The target is a putative intracellular protease from Staphylococcus saccharolyticus.

Target sequence: MLDEYADWKSCYLSPILNRSNEWSVQTVSISDSVISLGGFYTKIDTNHNEINPKYDLLLLIGGSSWFTENKTLYDFIQEAFNLNKNAGAICSAVDYLAKHVFLNHYQHTGNSIEIFRQFPKYNSHHNFQPEQIIQDKHFITANGTATLDFTEYVLKTIHFDTAENIKKQIFMNKYGFYEYCKRFGNPYT

Starting binder sequence: RTIDEEYAEFFKYMDEKTDSFRRRIEEADSEEERERLQEEWEEFVNENYARMQRLSSEFMAKYGLR

Predicted starting complex, target first:
């Protein structure tokens, strides 16, 4: 999580995970607090210096601060790739990965190939696909307009639930309760 | 001036610079000159990256919140 993070890109996924019995959510940043694009002051749970490397999933949430050049941020992301962590990046977070040569071995997407071509070290344009979301192995990249696709693909990658139940959850998020009931019946009765 | 016009003008500028750096590197006479040009290009991008990211974010926000 960096300053000016885009609240809506994480807001479906983080409650699903954190309210489960099997997952807990922890925020990580280069600073002790950040303010979201929505104006929410967010106290950061873990400084990069105190992160336990045994976490199971890394989510890189887009925002207006991914232009930041910070060695500790770079080293943290590099470690996640070296450890082959399950990882997802959405919007401008993917721009950072392209700029810093994290995408060379992955089929990927992002906001635009026109952004990535500006980066001197980006040499993987043949692996770019202009889709809302791309998964290659344990790695997910998403366009900034793909919040619900990002939520679905992350949940599938970690085997959070059956594919059918994940589809139903995404349907509920997208179309709402009354459309859900028409299609699947009332989940409370 | 609109966000659409500002976005287009900025990326035209960036594309022209990027194409120029690629040609200069391709035409360089020595490895020392290629390394110098690579560093100059990286510095250019770093100087413009914050603006590129803000313009991309504003363009996406115009359409992405609907």

Every structure and binding outcome here is a computational prediction, and none has been measured.

## Trial 1: Positions 53 and 60

The first swaps are Q53→M + M60→R. Binder Q53 hydrogen-bonds to the backbone of target W66 and F67 and leans on W66 and S92, while M60 grazes target N143 and T145. Is the variant expected to keep, gain or lose binding?

Result: Likely to gain binding. It becomes the reference, the design that the next swaps build on and are compared with.

M53 rests against target F67 and D95, and R60 reaches target N111. Binder Y49 also gains a hydrogen bond to the backbone of target W66. Methionine may suit this aromatic patch better than a polar amide, though either swap could be responsible.

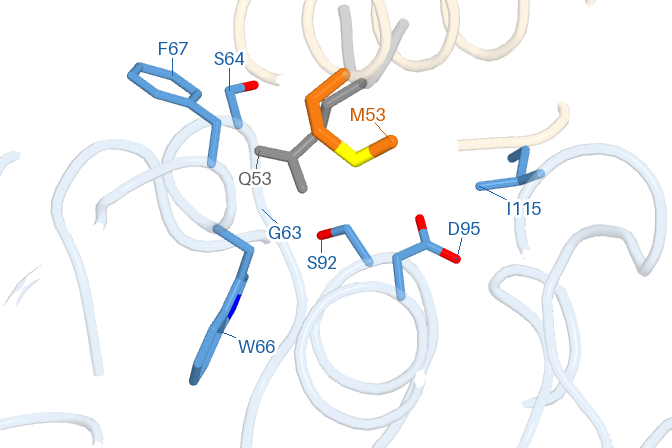
Q53→M near target W66, F67, S92 and D95, with the old side chain in gray, the new one in orange and target residues in blue. Here and below, any dashes link polar atoms that lie close in one sampled model; the text goes by what most predictions agree on, which may be fewer bonds.

## Trial 2: Positions 22, 41, 45 and 50

Next comes R22→E + W41→Y + V45→D + A50→M. R22 hydrogen-bonds to the backbone of target R117, despite their like charges. W41 touches target P120, V45 touches F119 and P120, and A50 touches F67. Would the variant be predicted to bind more weakly than the reference, or more strongly?

Result: Much more weakly, most likely.

E22 forms a salt bridge with target R117, and D45 forms one with K99, while Y41 and M50 keep their partners. However, position 45 loses target F119, and binder E42 loses its bridge to target K121. Placing a carboxylate by a hydrophobic surface may cost more than the new bridges repay.

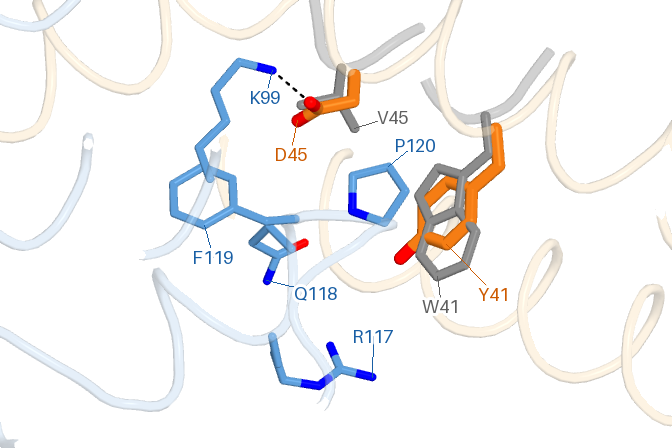
V45→D and W41→Y beside target K99, F119 and P120.

## Trial 3: Positions 15, 22, 41 and 66

This trial makes D15→K + R22→K + W41→R + R66→A. D15 has a salt bridge to target R117 and a hydrogen bond to Q118. R22 holds the backbone of target R117, W41 lies on P120, and the binder's last residue, R66, lies on target W8. Would the modelled binder bind better or worse?

Result: Far worse, apparently.

No reliable bound arrangement emerges, so there are no new contacts to read. Added positive charge facing target R117 and K121 is a plausible cause.

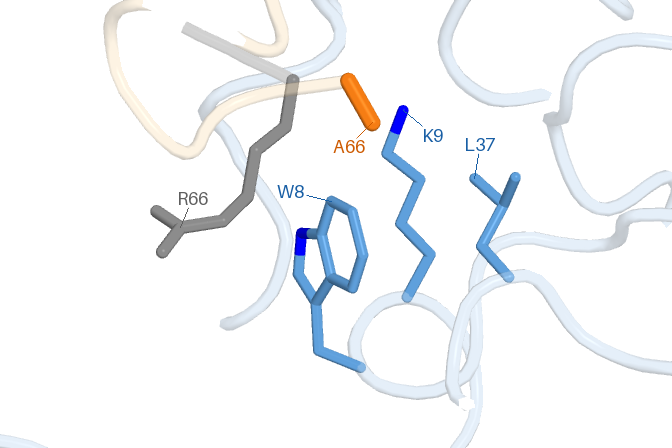
R66→A near target W8, K9 and L37.

## Trial 4: Positions 42 and 49

The swaps are E42→L + Y49→F. E42 touches target P120 and pairs with K121. Y49 sits among target F67, E69, K99 and F119 and hydrogen-bonds to the backbone of W66. Does predicted binding rise?

Result: No, it stays about flat, and the reference is unchanged.

L42 keeps target P120, and F49 keeps F67, K99 and F119. The salt bridge and hydrogen bond both disappear, suggesting that neither is essential, although a new bond from binder W41 to the backbone of target Q118 may compensate.

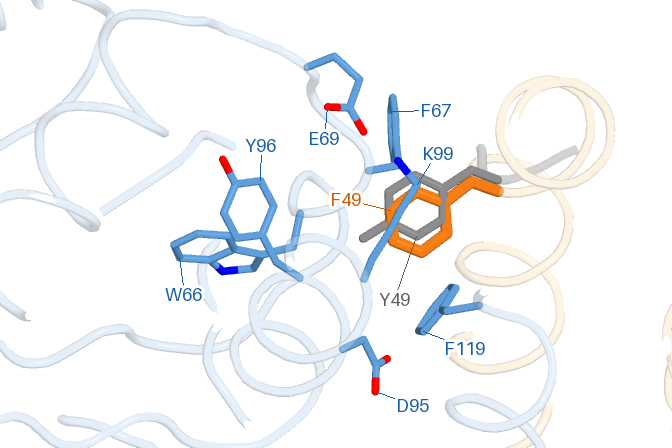
Y49→F among target W66, F67, K99 and F119.

## Trial 5: Positions 15, 41, 50 and 66

Now try D15→S + W41→M + A50→M + R66→L. D15 engages target R117 and Q118, while W41, A50 and R66 touch target P120, F67 and W8, respectively. Could these swaps cost the binder some of its predicted grip?

Result: Yes, the grip loosens greatly in the model.

S15 hydrogen-bonds to target R117 and Q118 without the salt bridge, and the other replacements keep their partners. The contacts do little to explain so large a drop.

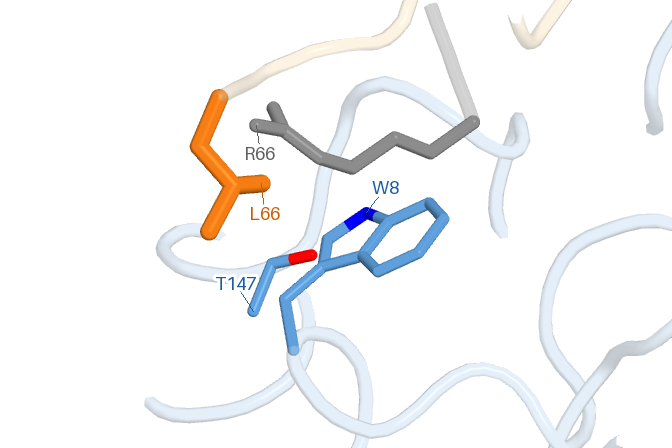
R66→L near target W8 and T147, with the old binder laid onto the new pose.

## Trial 6: Positions 15 and 65

In D15→E + L65→Y, the outgoing aspartate bonds to target R117 and Q118, and the leucine only brushes target G144 and T145. Would this be expected to disrupt binding?

Result: Yes, predicted binding is weakened.

E15 loses both partners and sits near the like-charged target E114, while Y65 just skims target T145. Glutamate's extra carbon may carry its charge to the wrong spot, so preserving charge need not preserve an interaction.

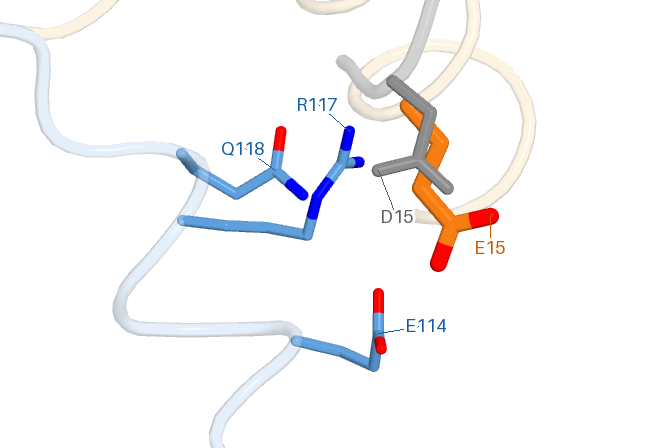
D15→E beside target E114, R117 and Q118.

## Trial 7: Positions 19 and 65

The pair here is D19→E + L65→N. D19 forms a salt bridge with target R117, and L65 lightly touches target G144 and T145. Should we expect the variant to keep, gain or lose binding?

Result: Likely to lose binding.

E19 retains the bridge and N65 settles against target T145, so the contacts leave the decline unexplained.

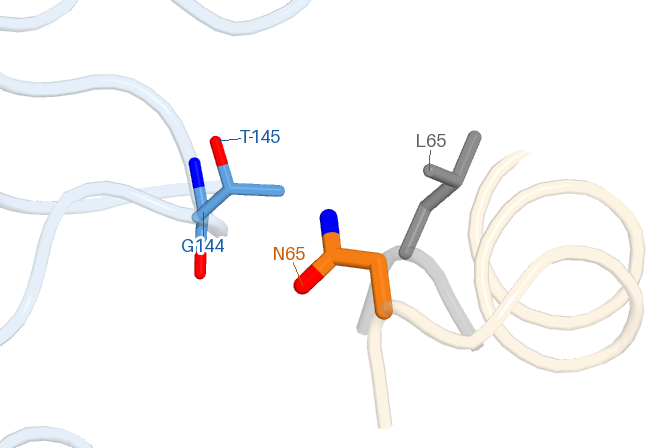
L65→N near target G144 and T145.

## Trial 8: Positions 22 and 52

Consider R22→P + M52→F. R22 bonds to the backbone of target R117, and M52 rests on target Q118 and F119. Would predicted binding be weaker than the reference's, or stronger?

Result: Much weaker, most likely.

P22 has no stable target contact. F52 touches target I115 and Q118 but not F119, and binder F11 loses target I115. Proline lacks the backbone NH that a helix needs, so it may distort the first helix as well as removing arginine's bond.

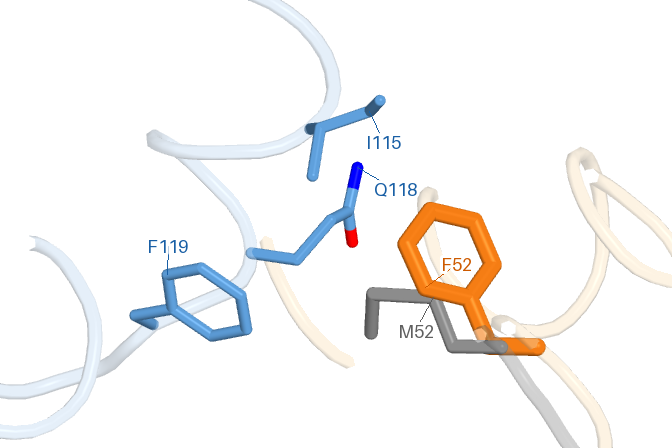
M52→F beside target I115, Q118 and F119.

## Trial 9: Positions 14 and 66

This time the swaps are M14→L + R66→Q. M14 grazes target Q118, and R66 leans on target W8. Would the binder be expected to bind better or worse?

Result: Neither, it should be similar, so the reference stays.

L14 sits more fully against target Q118. Q66 keeps target W8 and adds a hydrogen bond to it through its own backbone. Arginine's charge seems dispensable at this end of the binder.

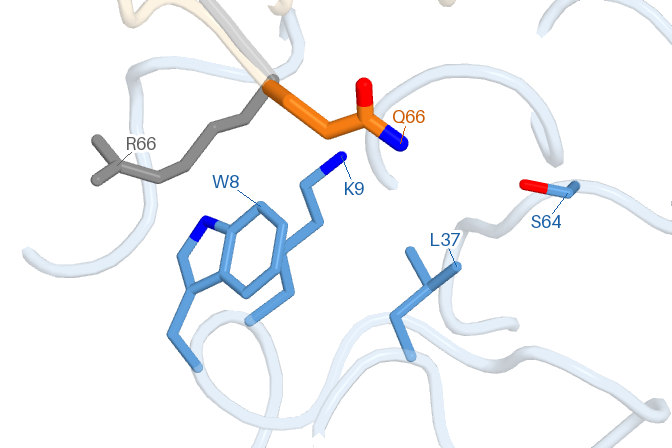
R66→Q near target W8, K9, L37 and S64.

## Trial 10: Positions 45 and 66

Next is V45→T + R66→A. V45 nestles against target F119 and P120, and R66 against target W8. Does binding rise in the prediction?

Result: No, it stays roughly level, and neither swap is kept.

T45 keeps both partners and hydrogen-bonds to the backbone of target Q118. Threonine is uncharged and shaped like valine, which may be why it is tolerated where aspartate appeared in a large loss. A66 still touches target W8, and its backbone bonds to K9. That makes R66→A an unlikely cause of the drop in trial 3.

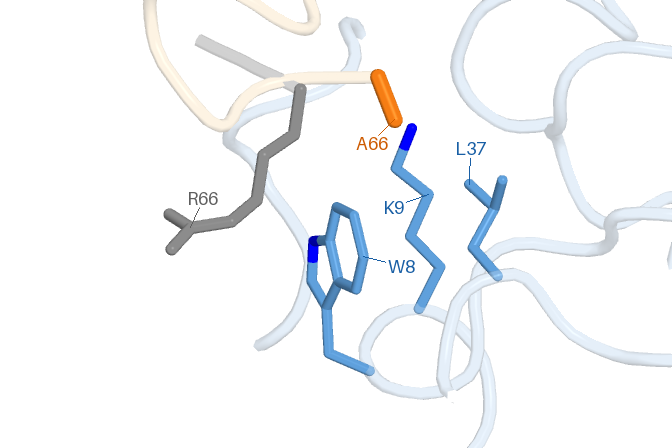
R66→A alongside target W8, K9 and L37.

## Trial 11: Positions 42 and 60

The swaps are E42→K + R60→M. E42 lies on target P120 and pairs with K121, while R60 touches target N111. Could this cost some of the modelled grip?

Result: Yes, the predicted grip loosens sharply.

K42 keeps target P120 but now faces K121 with a like charge, and M60 still touches target N111. Since neutral leucine at 42 was tolerated in trial 4, repulsion is a likelier cause than the missing bridge. Undoing the earlier swap at 60 may also contribute.

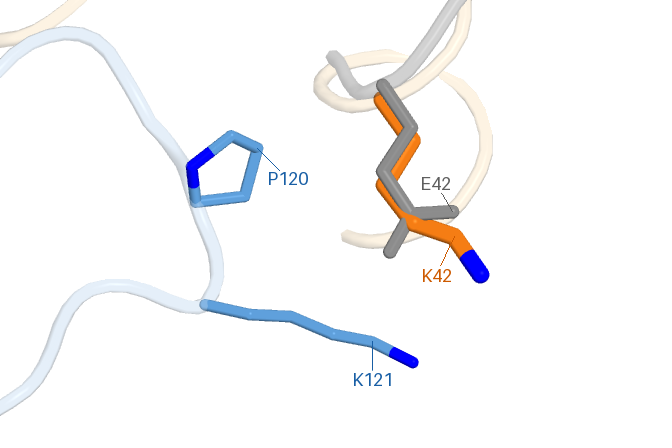
E42→K beside target P120 and K121.

## Trial 12: Positions 15, 22, 53 and 56

Here we have D15→S + R22→Y + M53→E + S56→D. D15 bonds to target R117 and Q118, and R22 to the backbone of R117. M53 rests on target F67 and D95, and S56 brushes I115. Would these swaps disrupt predicted binding?

Result: Yes, it is badly disrupted in the model.

S15 only skims target R117, Y22 bonds to target H125 instead, and D56 finds no lasting partner. E53 lies along target S64 to F67 and bonds to the backbone of W66 and F67. Binder T18 and M52 both lose target Q118. A weakened hold on R117 and Q118, plus the cost of burying a charge at 53, could explain the fall.

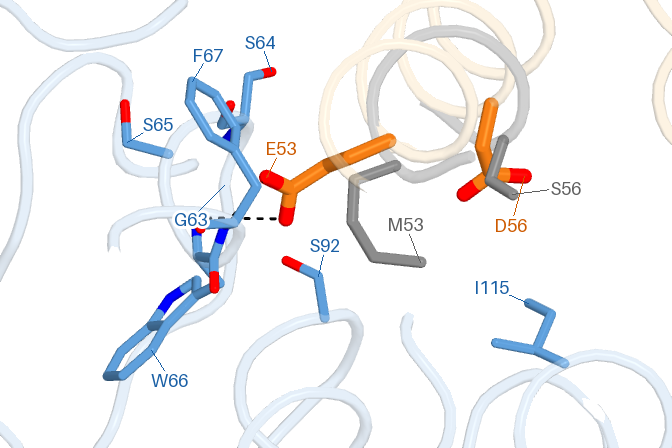
M53→E and S56→D near target S64, W66, F67 and I115.

## Trial 13: Positions 14 and 22

In M14→F + R22→I, the methionine has slight contact with target Q118, and the arginine bonds to the backbone of target R117. Is the variant predicted to keep, gain or lose binding?

Result: Likely to lose binding.

F14 leans on target Q118, but binder M52 loses that contact. I22 only grazes target R117, and its side chain cannot hydrogen-bond. Every variant replacing R22 has fared worse, which suggests that its bond matters, though it is never swapped alone.

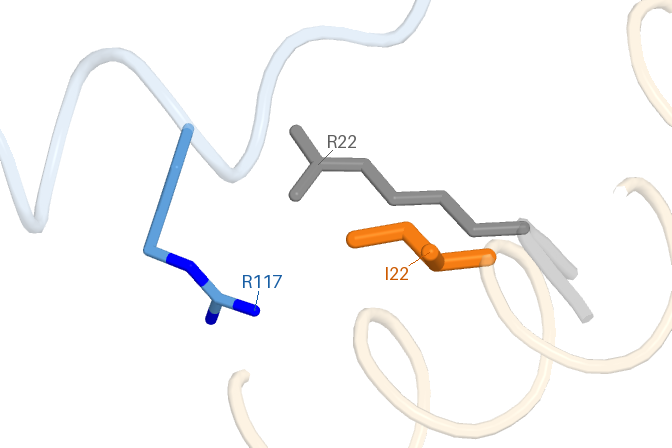
R22→I beside target R117.

## Trial 14: Positions 15 and 50

The swaps are D15→N + A50→E. D15 pairs with target R117 and hydrogen-bonds to Q118, while A50 touches target F67. Would the modelled variant bind more weakly than the reference, or more strongly?

Result: More strongly, most likely. It becomes the new reference.

N15 hydrogen-bonds to both target R117 and Q118, so a salt bridge appears optional here. E50 stays on target F67, and binder R54 joins it. Glutamate could cover the ring with its carbon stem while pairing with R54 one helical turn away, but the two swaps' effects cannot be separated.

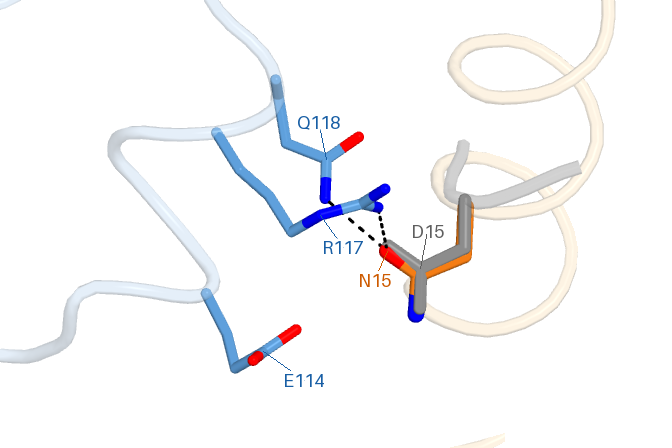
D15→N beside target E114, R117 and Q118.

## Trial 15: Positions 15, 49, 52 and 54

This trial makes N15→D + Y49→F + M52→I + R54→K. N15 bonds to target R117 and Q118. Y49 touches target W66, F67, K99 and F119 and bonds to the backbone of W66. M52 rests on target Q118, and R54 touches target F67 and pairs with E4. Would predicted binding be better or worse?

Result: Better, and this variant becomes the reference.

D15 restores the bridge to target R117, despite nearby E114. F49 sits among target F67, E69, K99 and F119, I52 brushes I115 and F119, and K54 keeps F67 without the bridge to E4. Binder M53 gains target W66 and S92, hinting at a snugger hydrophobic fit. Y49→F also appeared in the level trial 4, so the gain may depend on the combination.

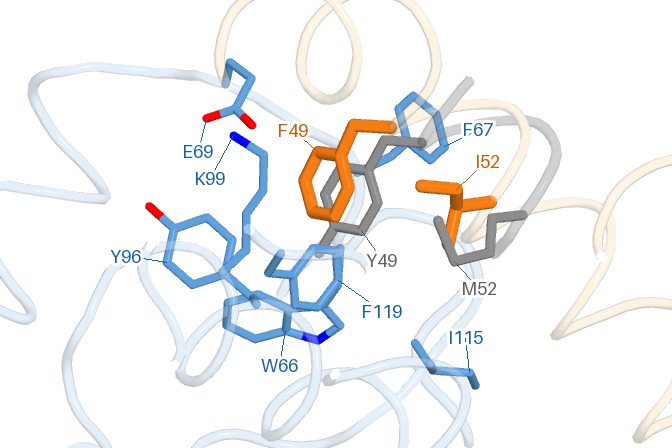
Y49→F and M52→I near target W66, F67, K99, I115 and F119.

## Trial 16: Positions 14 and 58

Now take M14→L + E58→R. M14 rests on target Q118, and E58 has no persistent target contact. Does predicted binding rise?

Result: No, it stays about the same, and the reference stands.

L14 keeps target Q118, and R58 also stays clear of the target, which probably explains why reversing the charge matters so little.

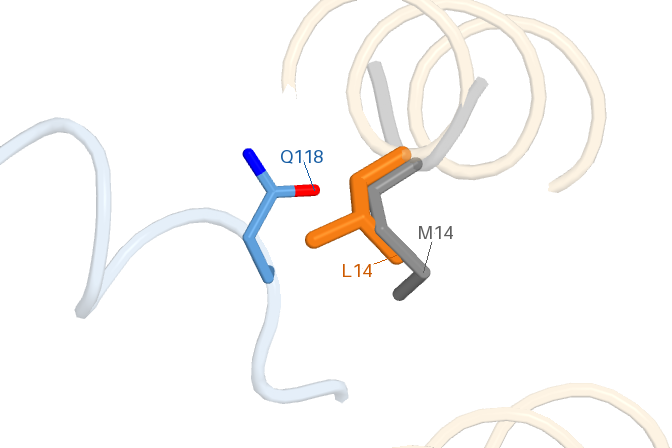
M14→L beside target Q118.

## What this target wants

The best design is the one from trial 15, predicted to bind far better than the start and with a confidently modelled interface. It carries Y49→F + A50→E + M52→I + Q53→M + R54→K + M60→R.

Final binder sequence: RTIDEEYAEFFKYMDEKTDSFRRRIEEADSEEERERLQEEWEEFVNENFERIMKLSSEFRAKYGLR

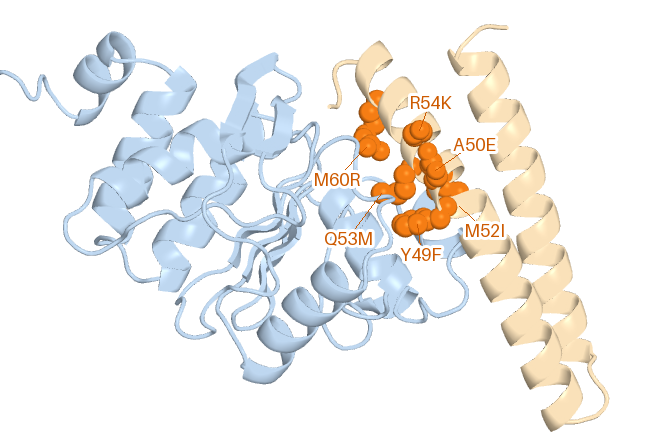
The final complex, with the target in pale blue, the binder in pale orange and side chains that differ from the start as orange spheres.

Because swaps always came in groups, preferences at single positions are inferences. On the binder's first helix, the predictions favor a polar hold on target R117 and Q118: aspartate or asparagine at 15, supported by T18, D19 and R22. Methionine or leucine serves at 14.

On the second helix, they favor covering the target's W66, F67, F119 and P120. That means tryptophan at 41, valine or threonine at 45, an aromatic ring at 49 and methionine at 53, with E50 and K54 also against F67. Binder E42, N46 and R60 meet target K121, K99 and N111. Positions 58 and 66 look forgiving.

The predictions argue against positive charge at 15 or 42, acids at 45 or 53, longer acids at 15 or 19, and replacing R22, especially with proline. Variants that replace W41 or L65, or put methionine at 50, also fare worse, for less clear reasons.